Engineer: The target is a BLUF domain-containing protein from Brachymonas, possibly just one domain of it: MTGRECRAKSGLYTTHTRPCPIHCILYISDMAPDESALCVPDILKVARKANQDFQITGVLLFDGEHFIQYIEGPPEAIHQLMDNIRGDARHQQVEVLVDAPLQGLRRFADWRMGYVYREDGSIHNRLKQANAEQALQQFAEDIADCDLL

The starting design is a 94-residue minibinder: SLRDIFMKFAEKLIEEEASDLSRRRVRKIEFIIIRISLDIDDDFTIEEFREYVRRLIREILREVYGFDDGGGEEVEEFIEFFEEFLEEYIEEEQ

Predicted starting complex, target first:
Amino acid sequence: MTGRECRAKSGLYTTHTRPCPIHCILYISDMAPDESALCVPDILKVARKANQDFQITGVLLFDGEHFIQYIEGPPEAIHQLMDNIRGDARHQQVEVLVDAPLQGLRRFADWRMGYVYREDGSIHNRLKQANAEQALQQFAEDIADCDLL
Amino acid sequence: SLRDIFMKFAEKLIEEEASDLSRRRVRKIEFIIIRISLDIDDDFTIEEFREYVRRLIREILREVYGFDDGGGEEVEEFIEFFEEFLEEYIEEEQ
Repeated sequence: MTGRECRAKSGLYTTHTRPCPIHCILYISDMAPDESALCVPDILKVARKANQDFQITGVLLFDGEHFIQYIEGPPEAIHQLMDNIRGDARHQQVEVLVDAPLQGLRRFADWRMGYVYREDGSIHNRLKQANAEQALQQFAEDIADCDLL
Repeated sequence: SLRDIFMKFAEKLIEEEASDLSRRRVRKIEFIIIRISLDIDDDFTIEEFREYVRRLIREILREVYGFDDGGGEEVEEFIEFFEEFLEEYIEEEQ
């Protein structure tokens, strides 16, 4: 009985008996040296519009030097958004820390894209040292007591 | 849009202040600017927009110079700077 996994190209996906998958990505990047945090409103406006259209939720954190972003939603939409982010000159050195299906409920379902500023460079360093599960857990803990915008 | 007008003003404000302020203070100002820009309503009248930006200016000066500054002369100078910027922008749209 292998009906629980999708088989591309050879037959019907068996996902009709399962919820559609939610995918998540956690990535870090450097803000471009000639940019300032004043680019954030445009980033959020675009992200919130796309998130409304494509059911993406998440949070963007800026620590004064680095962007850290968590996004969750349909896999096709998430990967298209990542392609757009990789082509955005305002992000440099994009490094994906987590790219995985999400079991269960969204972490930030009420946030088409929340924003937090937290001047704490150790967040970036700890996330780079963590494995994928640890990184998601640490990120959630790092922003749990922050006021999101 | 009103947000675009605000962001152009904010960029000019940062340019005039950045060389005299510490990096930490510039980051605080940027955060306030971002918060205000996200609250700007497309349905604001010009007068409502003016009052909202005046509130931003008071918040920035309180954060940068402290609560006991009161913001008297410096607040009025920055408000005048904004009013001149807005008048020039409106005239250019004519």

Where do they meet?

Analyst: The target offers helical residues A37, L38, V40, P41, D42, L44, K45 and R48, strand residues F62, Y115 and Y117, and loop residues S36, G64 and L149. The binder docks mainly through helix 2, with help from helix 1. All structures and binding effects here are computed predictions, not measurements.

Engineer: With the starting design as the baseline, what does R27Q+E30W+I34W do?

Analyst: All lie in helix 2. R27 touches target F62 and hydrogen-bonds to the G64 backbone, E30 rests on target A37 and L38, and I34 nestles among target A37, V40, P41 and Y115. The mutant is predicted to bind more weakly, with no reliable placement. The tryptophans may be too bulky, though no change is isolated.

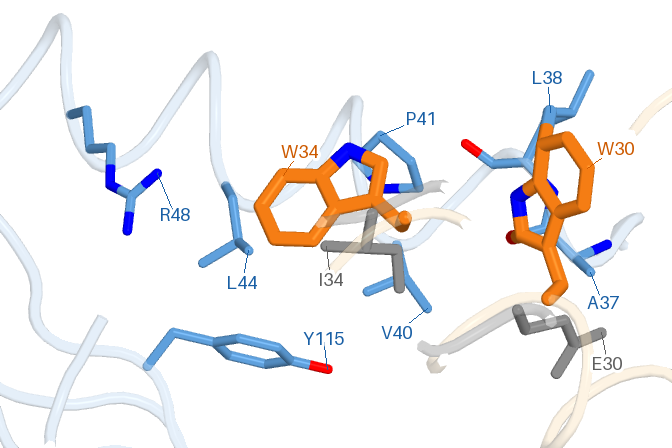
I34W and E30W near target A37, L38, P41 and Y115, with old side chains gray, new ones orange and target residues blue. Only one of the repeated predictions is pictured each time, with dashes for its possible hydrogen bonds; some don't hold up in repeat predictions, and the text doesn't count them.

Engineer: What about L38R in the binder?

Analyst: This helix 2 leucine lies against target L44 and L149. Predicted affinity is lower, and the pose becomes uncertain. A charged side chain probably suits those leucines poorly.

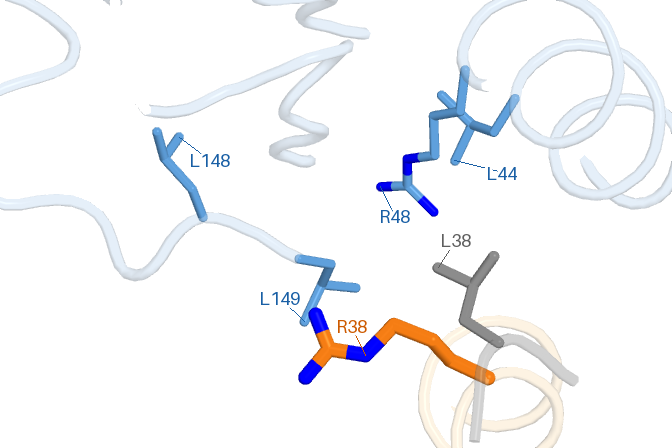
Binder L38R beside target L44, R48 and L149.

Engineer: And A10N+I34M+L38P?

Analyst: A10, in helix 1, grazes target L38, while binder I34 and L38 make the hydrophobic contacts just described. The model finds this mutant less likely to bind and cannot dock it confidently. Proline may distort helix 2, but the other changes could contribute.

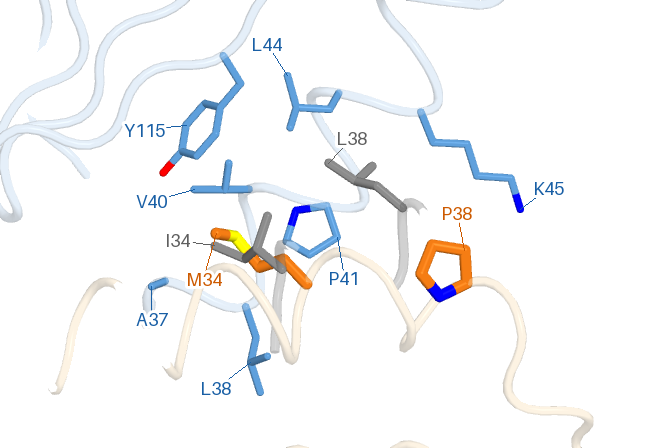
I34M and L38P near target V40, P41, L44 and Y115.

Engineer: How does A10I+R27K+F31Y fare?

Analyst: A10 skims target L38, R27 meets target F62 and G64, and F31, in helix 2, leans on target Y115 and Y117. This is expected to be a weaker binder. Without a dependable pose, the contacts cannot say why.

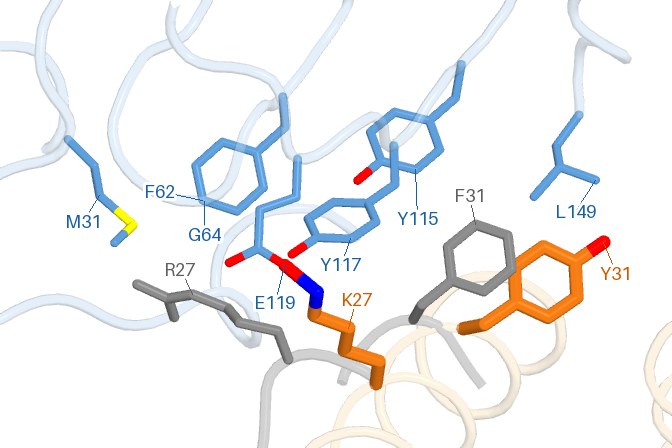
F31Y and R27K near target F62, G64, Y115 and Y117.

Engineer: What happens with R3V+M7G+R27Y?

Analyst: In helix 1, R3 sits near the like charge of target K45, and M7 covers target L38 and P41. R27 bonds to the target's G64 backbone. The combination is predicted to be deleterious, with no clear binding geometry. Glycine removes packing surface and tends to loosen helices, which may be part of it.

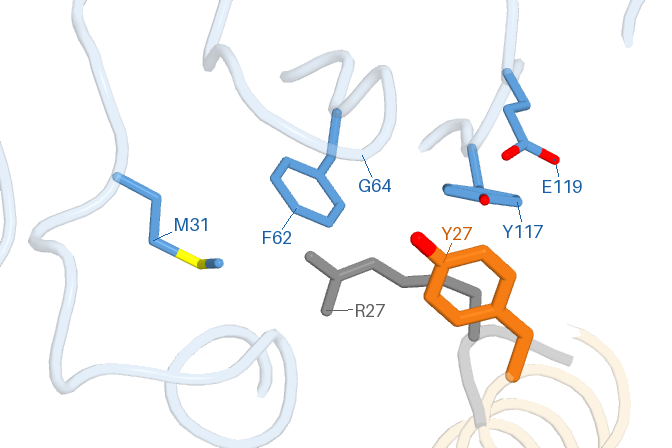
R27Y, laid onto the earlier design's pose, near target F62, G64 and Y117.

Engineer: And F31N alone?

Analyst: It replaces the ring lying against target Y115 and Y117. The mutant is predicted to bind more tightly and becomes the baseline. N31 touches only Y117. Perhaps a small polar side chain fits beside the tyrosines more easily, letting the helix settle.

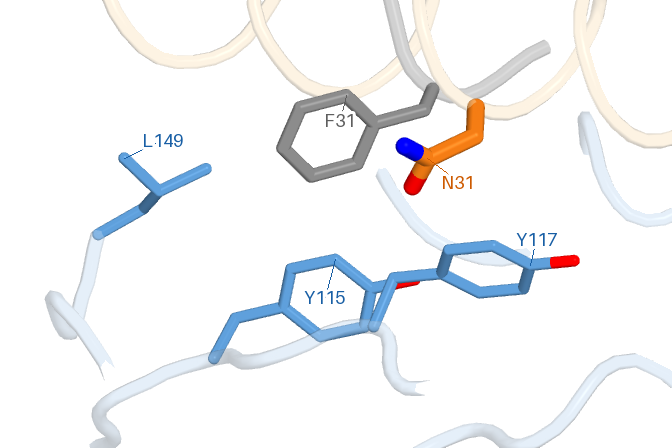
F31N beside target Y115, Y117 and L149.

Engineer: From there, what does E11I+N31V+I34L do?

Analyst: E11, in helix 1, brushes target L38, N31 meets target Y117, and I34 sits against target A37, V40, P41 and Y115. Predicted affinity is far lower, and no trustworthy pose emerges. Position 31 may need polarity, or 34 the shape of isoleucine, but the effects cannot be separated.

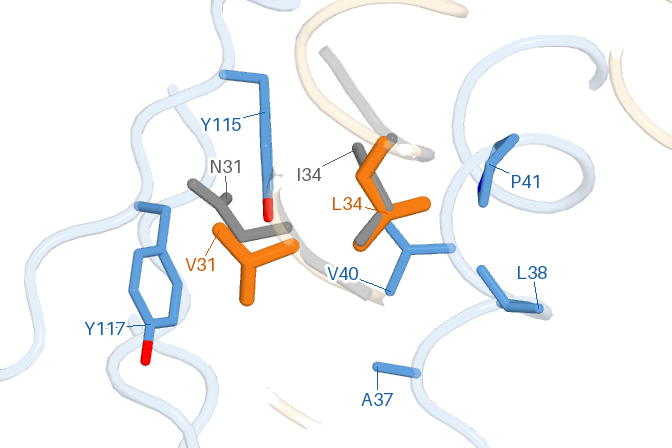
I34L and N31V near target A37, V40, P41, Y115 and Y117.

Engineer: What about R3Y?

Analyst: In this baseline, R3 touches target P41 and hydrogen-bonds to its backbone. The change is predicted to be beneficial and is carried forward. Y3 packs against target P41 and K45 and hydrogen-bonds to D42, including its backbone. Binder R27 also gains contact with target Y117. Tyrosine likely works by pairing a flat packing surface with a hydroxyl, while removing positive charge near K45.

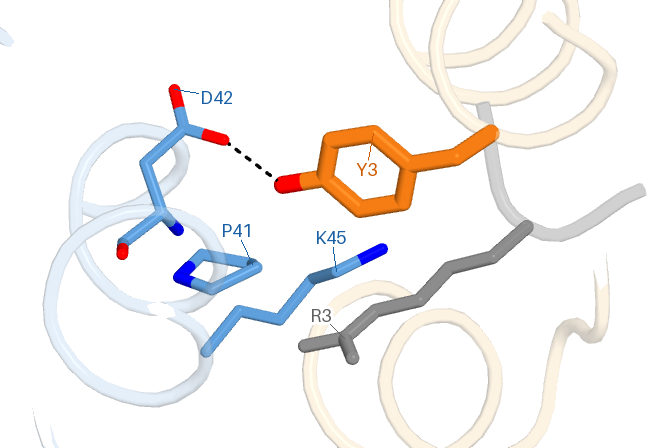
R3Y beside target P41, D42 and K45.

Engineer: How about Y3L+R23H+E30V?

Analyst: Y3 engages target P41, D42 and K45, and E30 rests on target A37 and L38. R23, in helix 2, initially pairs with target E65 but has no steady partner in this baseline. The mutant is expected to be a much weaker binder. L3 keeps only K45, V30 only A37, and H23 finds no partner. Binder R27 leaves target G64 and Y117 for a salt bridge with E119. Losing the tyrosine's bonds plausibly contributes.

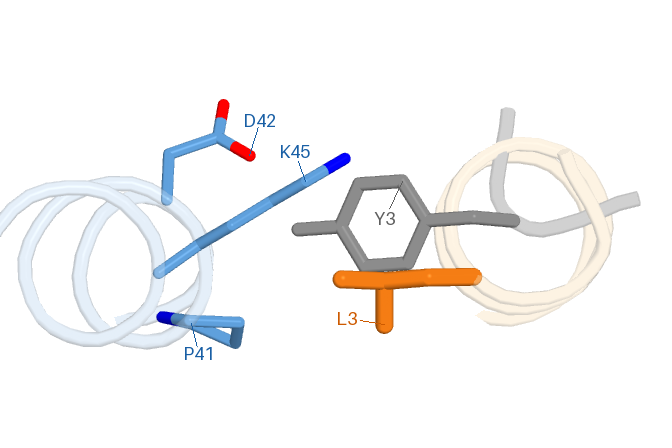
Y3L beside target P41, D42 and K45.

Engineer: And E11H+S37A+I40V?

Analyst: E11 grazes target L38, S37 in helix 2 touches target P41, and loop residue I40 has no lasting target contact. Predicted affinity is higher, so this becomes the baseline. H11 now lies against target L38, binder A37 stays on P41, and binder V40 hydrogen-bonds through its backbone to target K45. Better coverage of the nonpolar patch may help, though no single change can take credit.

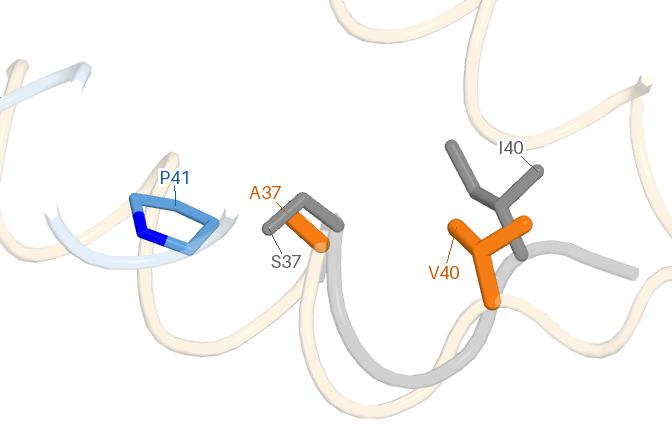
S37A and I40V, with target P41.

Engineer: What does V40E do in that binder loop?

Analyst: The valine makes that backbone bond to target K45. This mutant is less likely to bind, by the model. E40 hardly reaches K45 and forms no salt bridge despite the opposite charge. It may shift the loop unfavorably.

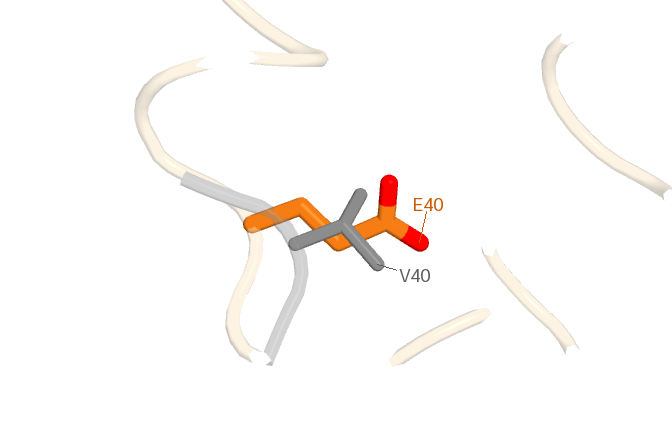
Binder V40E, with no target residue close enough to draw.

Engineer: And I5V?

Analyst: I5, in helix 1, has no steady target contact. The change is predicted to be neutral, and the baseline stays. V5 has no partner either, so losing a methyl group here probably matters little.

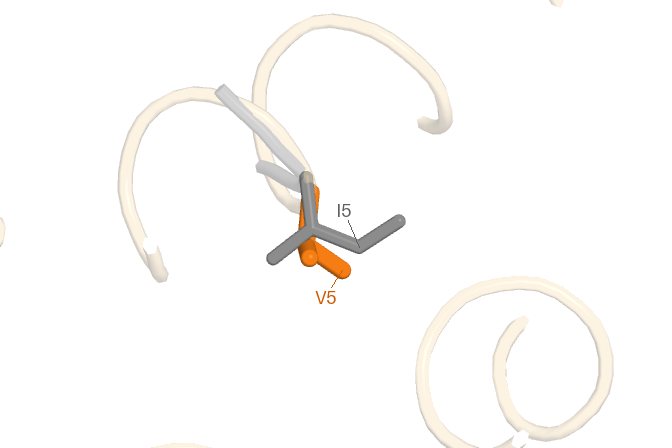
I5V, with no target residue near enough to show.

Engineer: What about I36A+F49L+E87D?

Analyst: These sit in helices 2, 3 and 4 respectively, none consistently touching the target. The mutant is expected to be a stronger binder and becomes the baseline. The new residues also stay off the interface. Binder M7 regains contact with target L38, while binder V40 loses its bond to K45. The contacts don't clearly explain the gain, though internal repacking might.

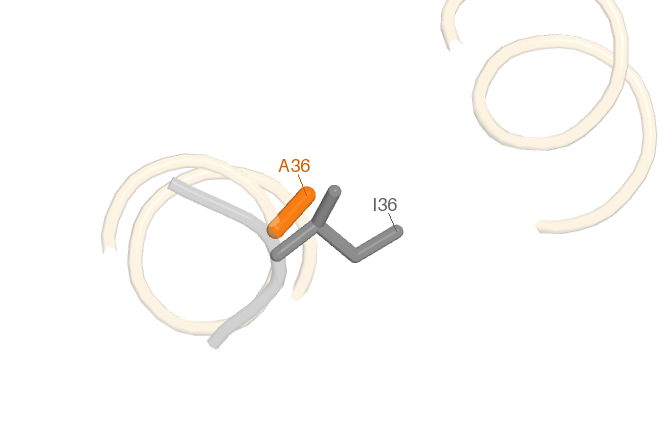
I36A, with no target residue within drawing range.

Engineer: How does Y3V fare?

Analyst: Y3 packs on target P41 and K45 and bonds to D42. The mutant is predicted to bind far more weakly. V3 retains only K45. Binder M7 slips off target L38, and binder L38 trades target P41 for Y115. Valine lacks the reach and hydroxyl that seem to hold this end in place.

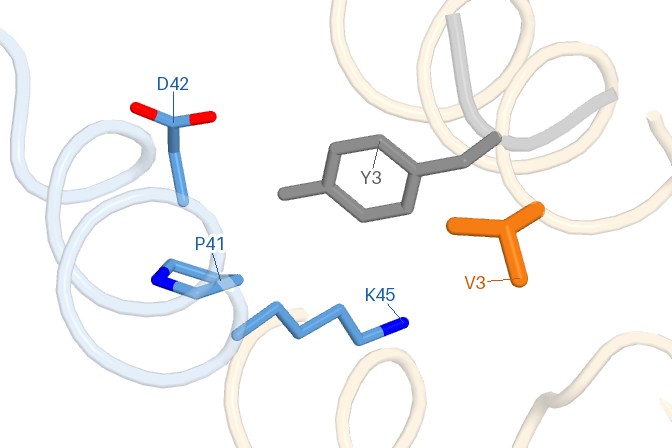
Y3V beside target P41, D42 and K45.

Engineer: And E30R+R35K+A37H?

Analyst: Along helix 2, E30 touches target A37 and L38, R35 touches target L149, and binder A37 touches target P41. Together the changes are predicted to be strongly deleterious, leaving the pose unresolved. Histidine may crowd P41, or the charge reversal at 30 may be unwelcome.

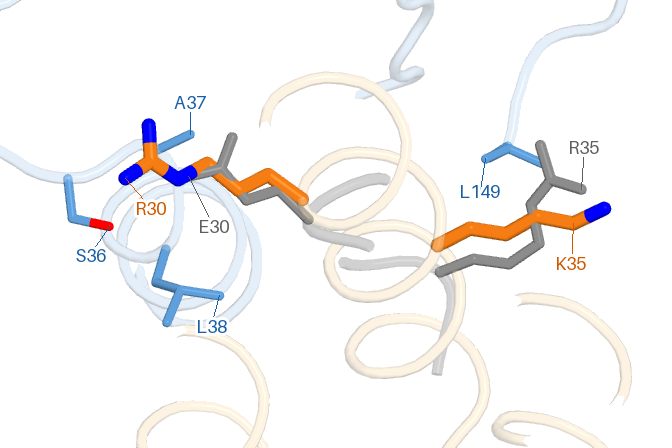
E30R and R35K near target S36, A37, L38 and L149.

Engineer: What does R27K+R55E+F85I do?

Analyst: R27 contacts target F62, G64 and Y117, including the G64 backbone bond. R55 in helix 3 and F85 in helix 4 have no steady target partners. Predicted affinity is about the same, and the baseline is kept. K27 instead forms a salt bridge with target E119, binder L38 picks up target Y115, and E55 and I85 stay clear. The new contacts may offset the lost ones.

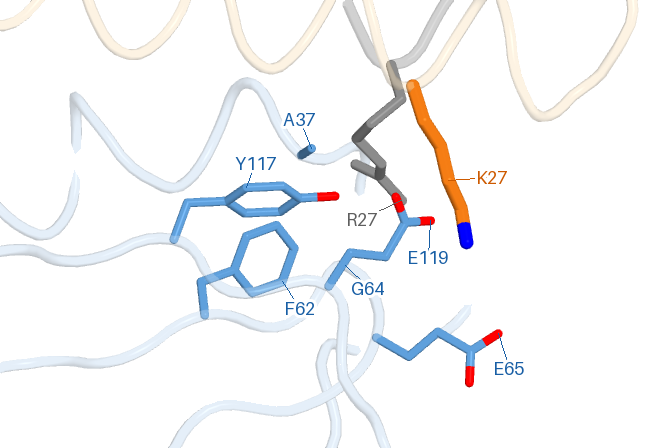
R27K near target F62, G64, Y117 and E119.

Engineer: And Y3I?

Analyst: Again the tyrosine spans target P41, D42 and K45. By the model, this mutant is much less likely to bind. I3 touches only K45, and binder L38 loses target P41. As with valine and leucine, hydrophobicity alone apparently cannot replace the ring and its hydrogen bonds.

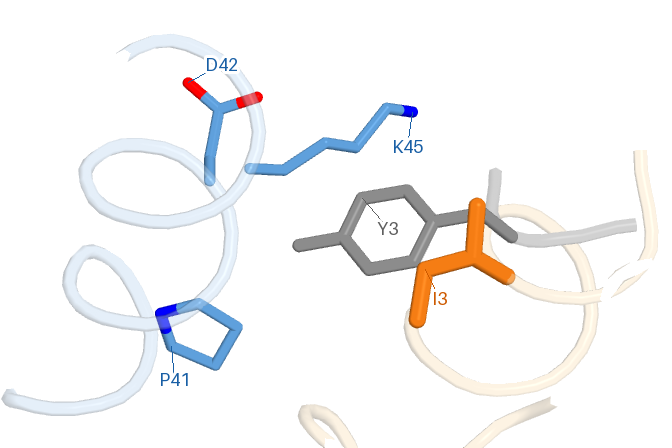
Y3I beside target P41, D42 and K45.

Engineer: Which design comes out best overall?

Analyst: The one carrying R3Y+E11H+F31N+I36A+S37A+I40V+F49L+E87D. It is predicted to bind far more tightly than the start, with a confidently modelled interface: SLYDIFMKFAHKLIEEEASDLSRRRVRKIENIIIRAALDVDDDFTIEELREYVRRLIREILREVYGFDDGGGEEVEEFIEFFEEFLDEYIEEEQ

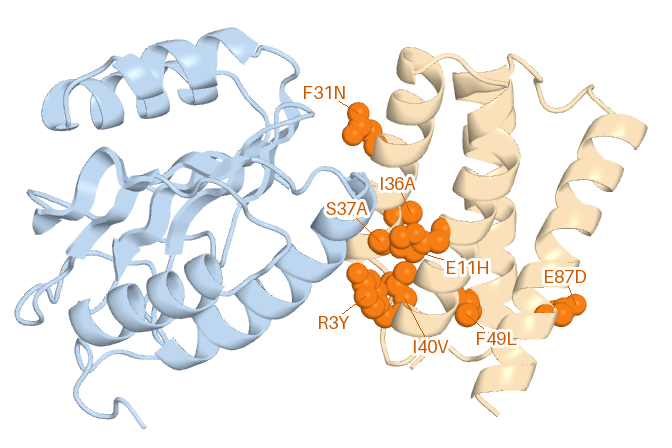
The final complex, with the target pale blue, the binder pale orange and side chains that differ from the start as orange spheres.

Engineer: So what does this target want from a binder?

Analyst: The predictions favor tyrosine at binder position 3, packing on target P41 and K45 while hydrogen-bonding to D42, and asparagine over phenylalanine at 31, beside target Y117. They favor a nonpolar center, with binder I34 and L38 covering target A37, V40, P41, L44, Y115 and L149. Around it, binder M7, H11, E30 and I33 surround target L38, a small binder A37 meets P41, and R35 rests on L149, although none of these is tested alone. Position 27 suits a long positive side chain, with arginine reaching the target's G64 backbone and lysine, in one combination, reaching E119.

The predictions argue against aliphatic residues at binder position 3, arginine at 38 and glutamate at 40. Less certainly, since the evidence comes from combined changes, they discourage replacing I34, adding bulk at 30 or 37, and putting proline or glycine into the contacting helices.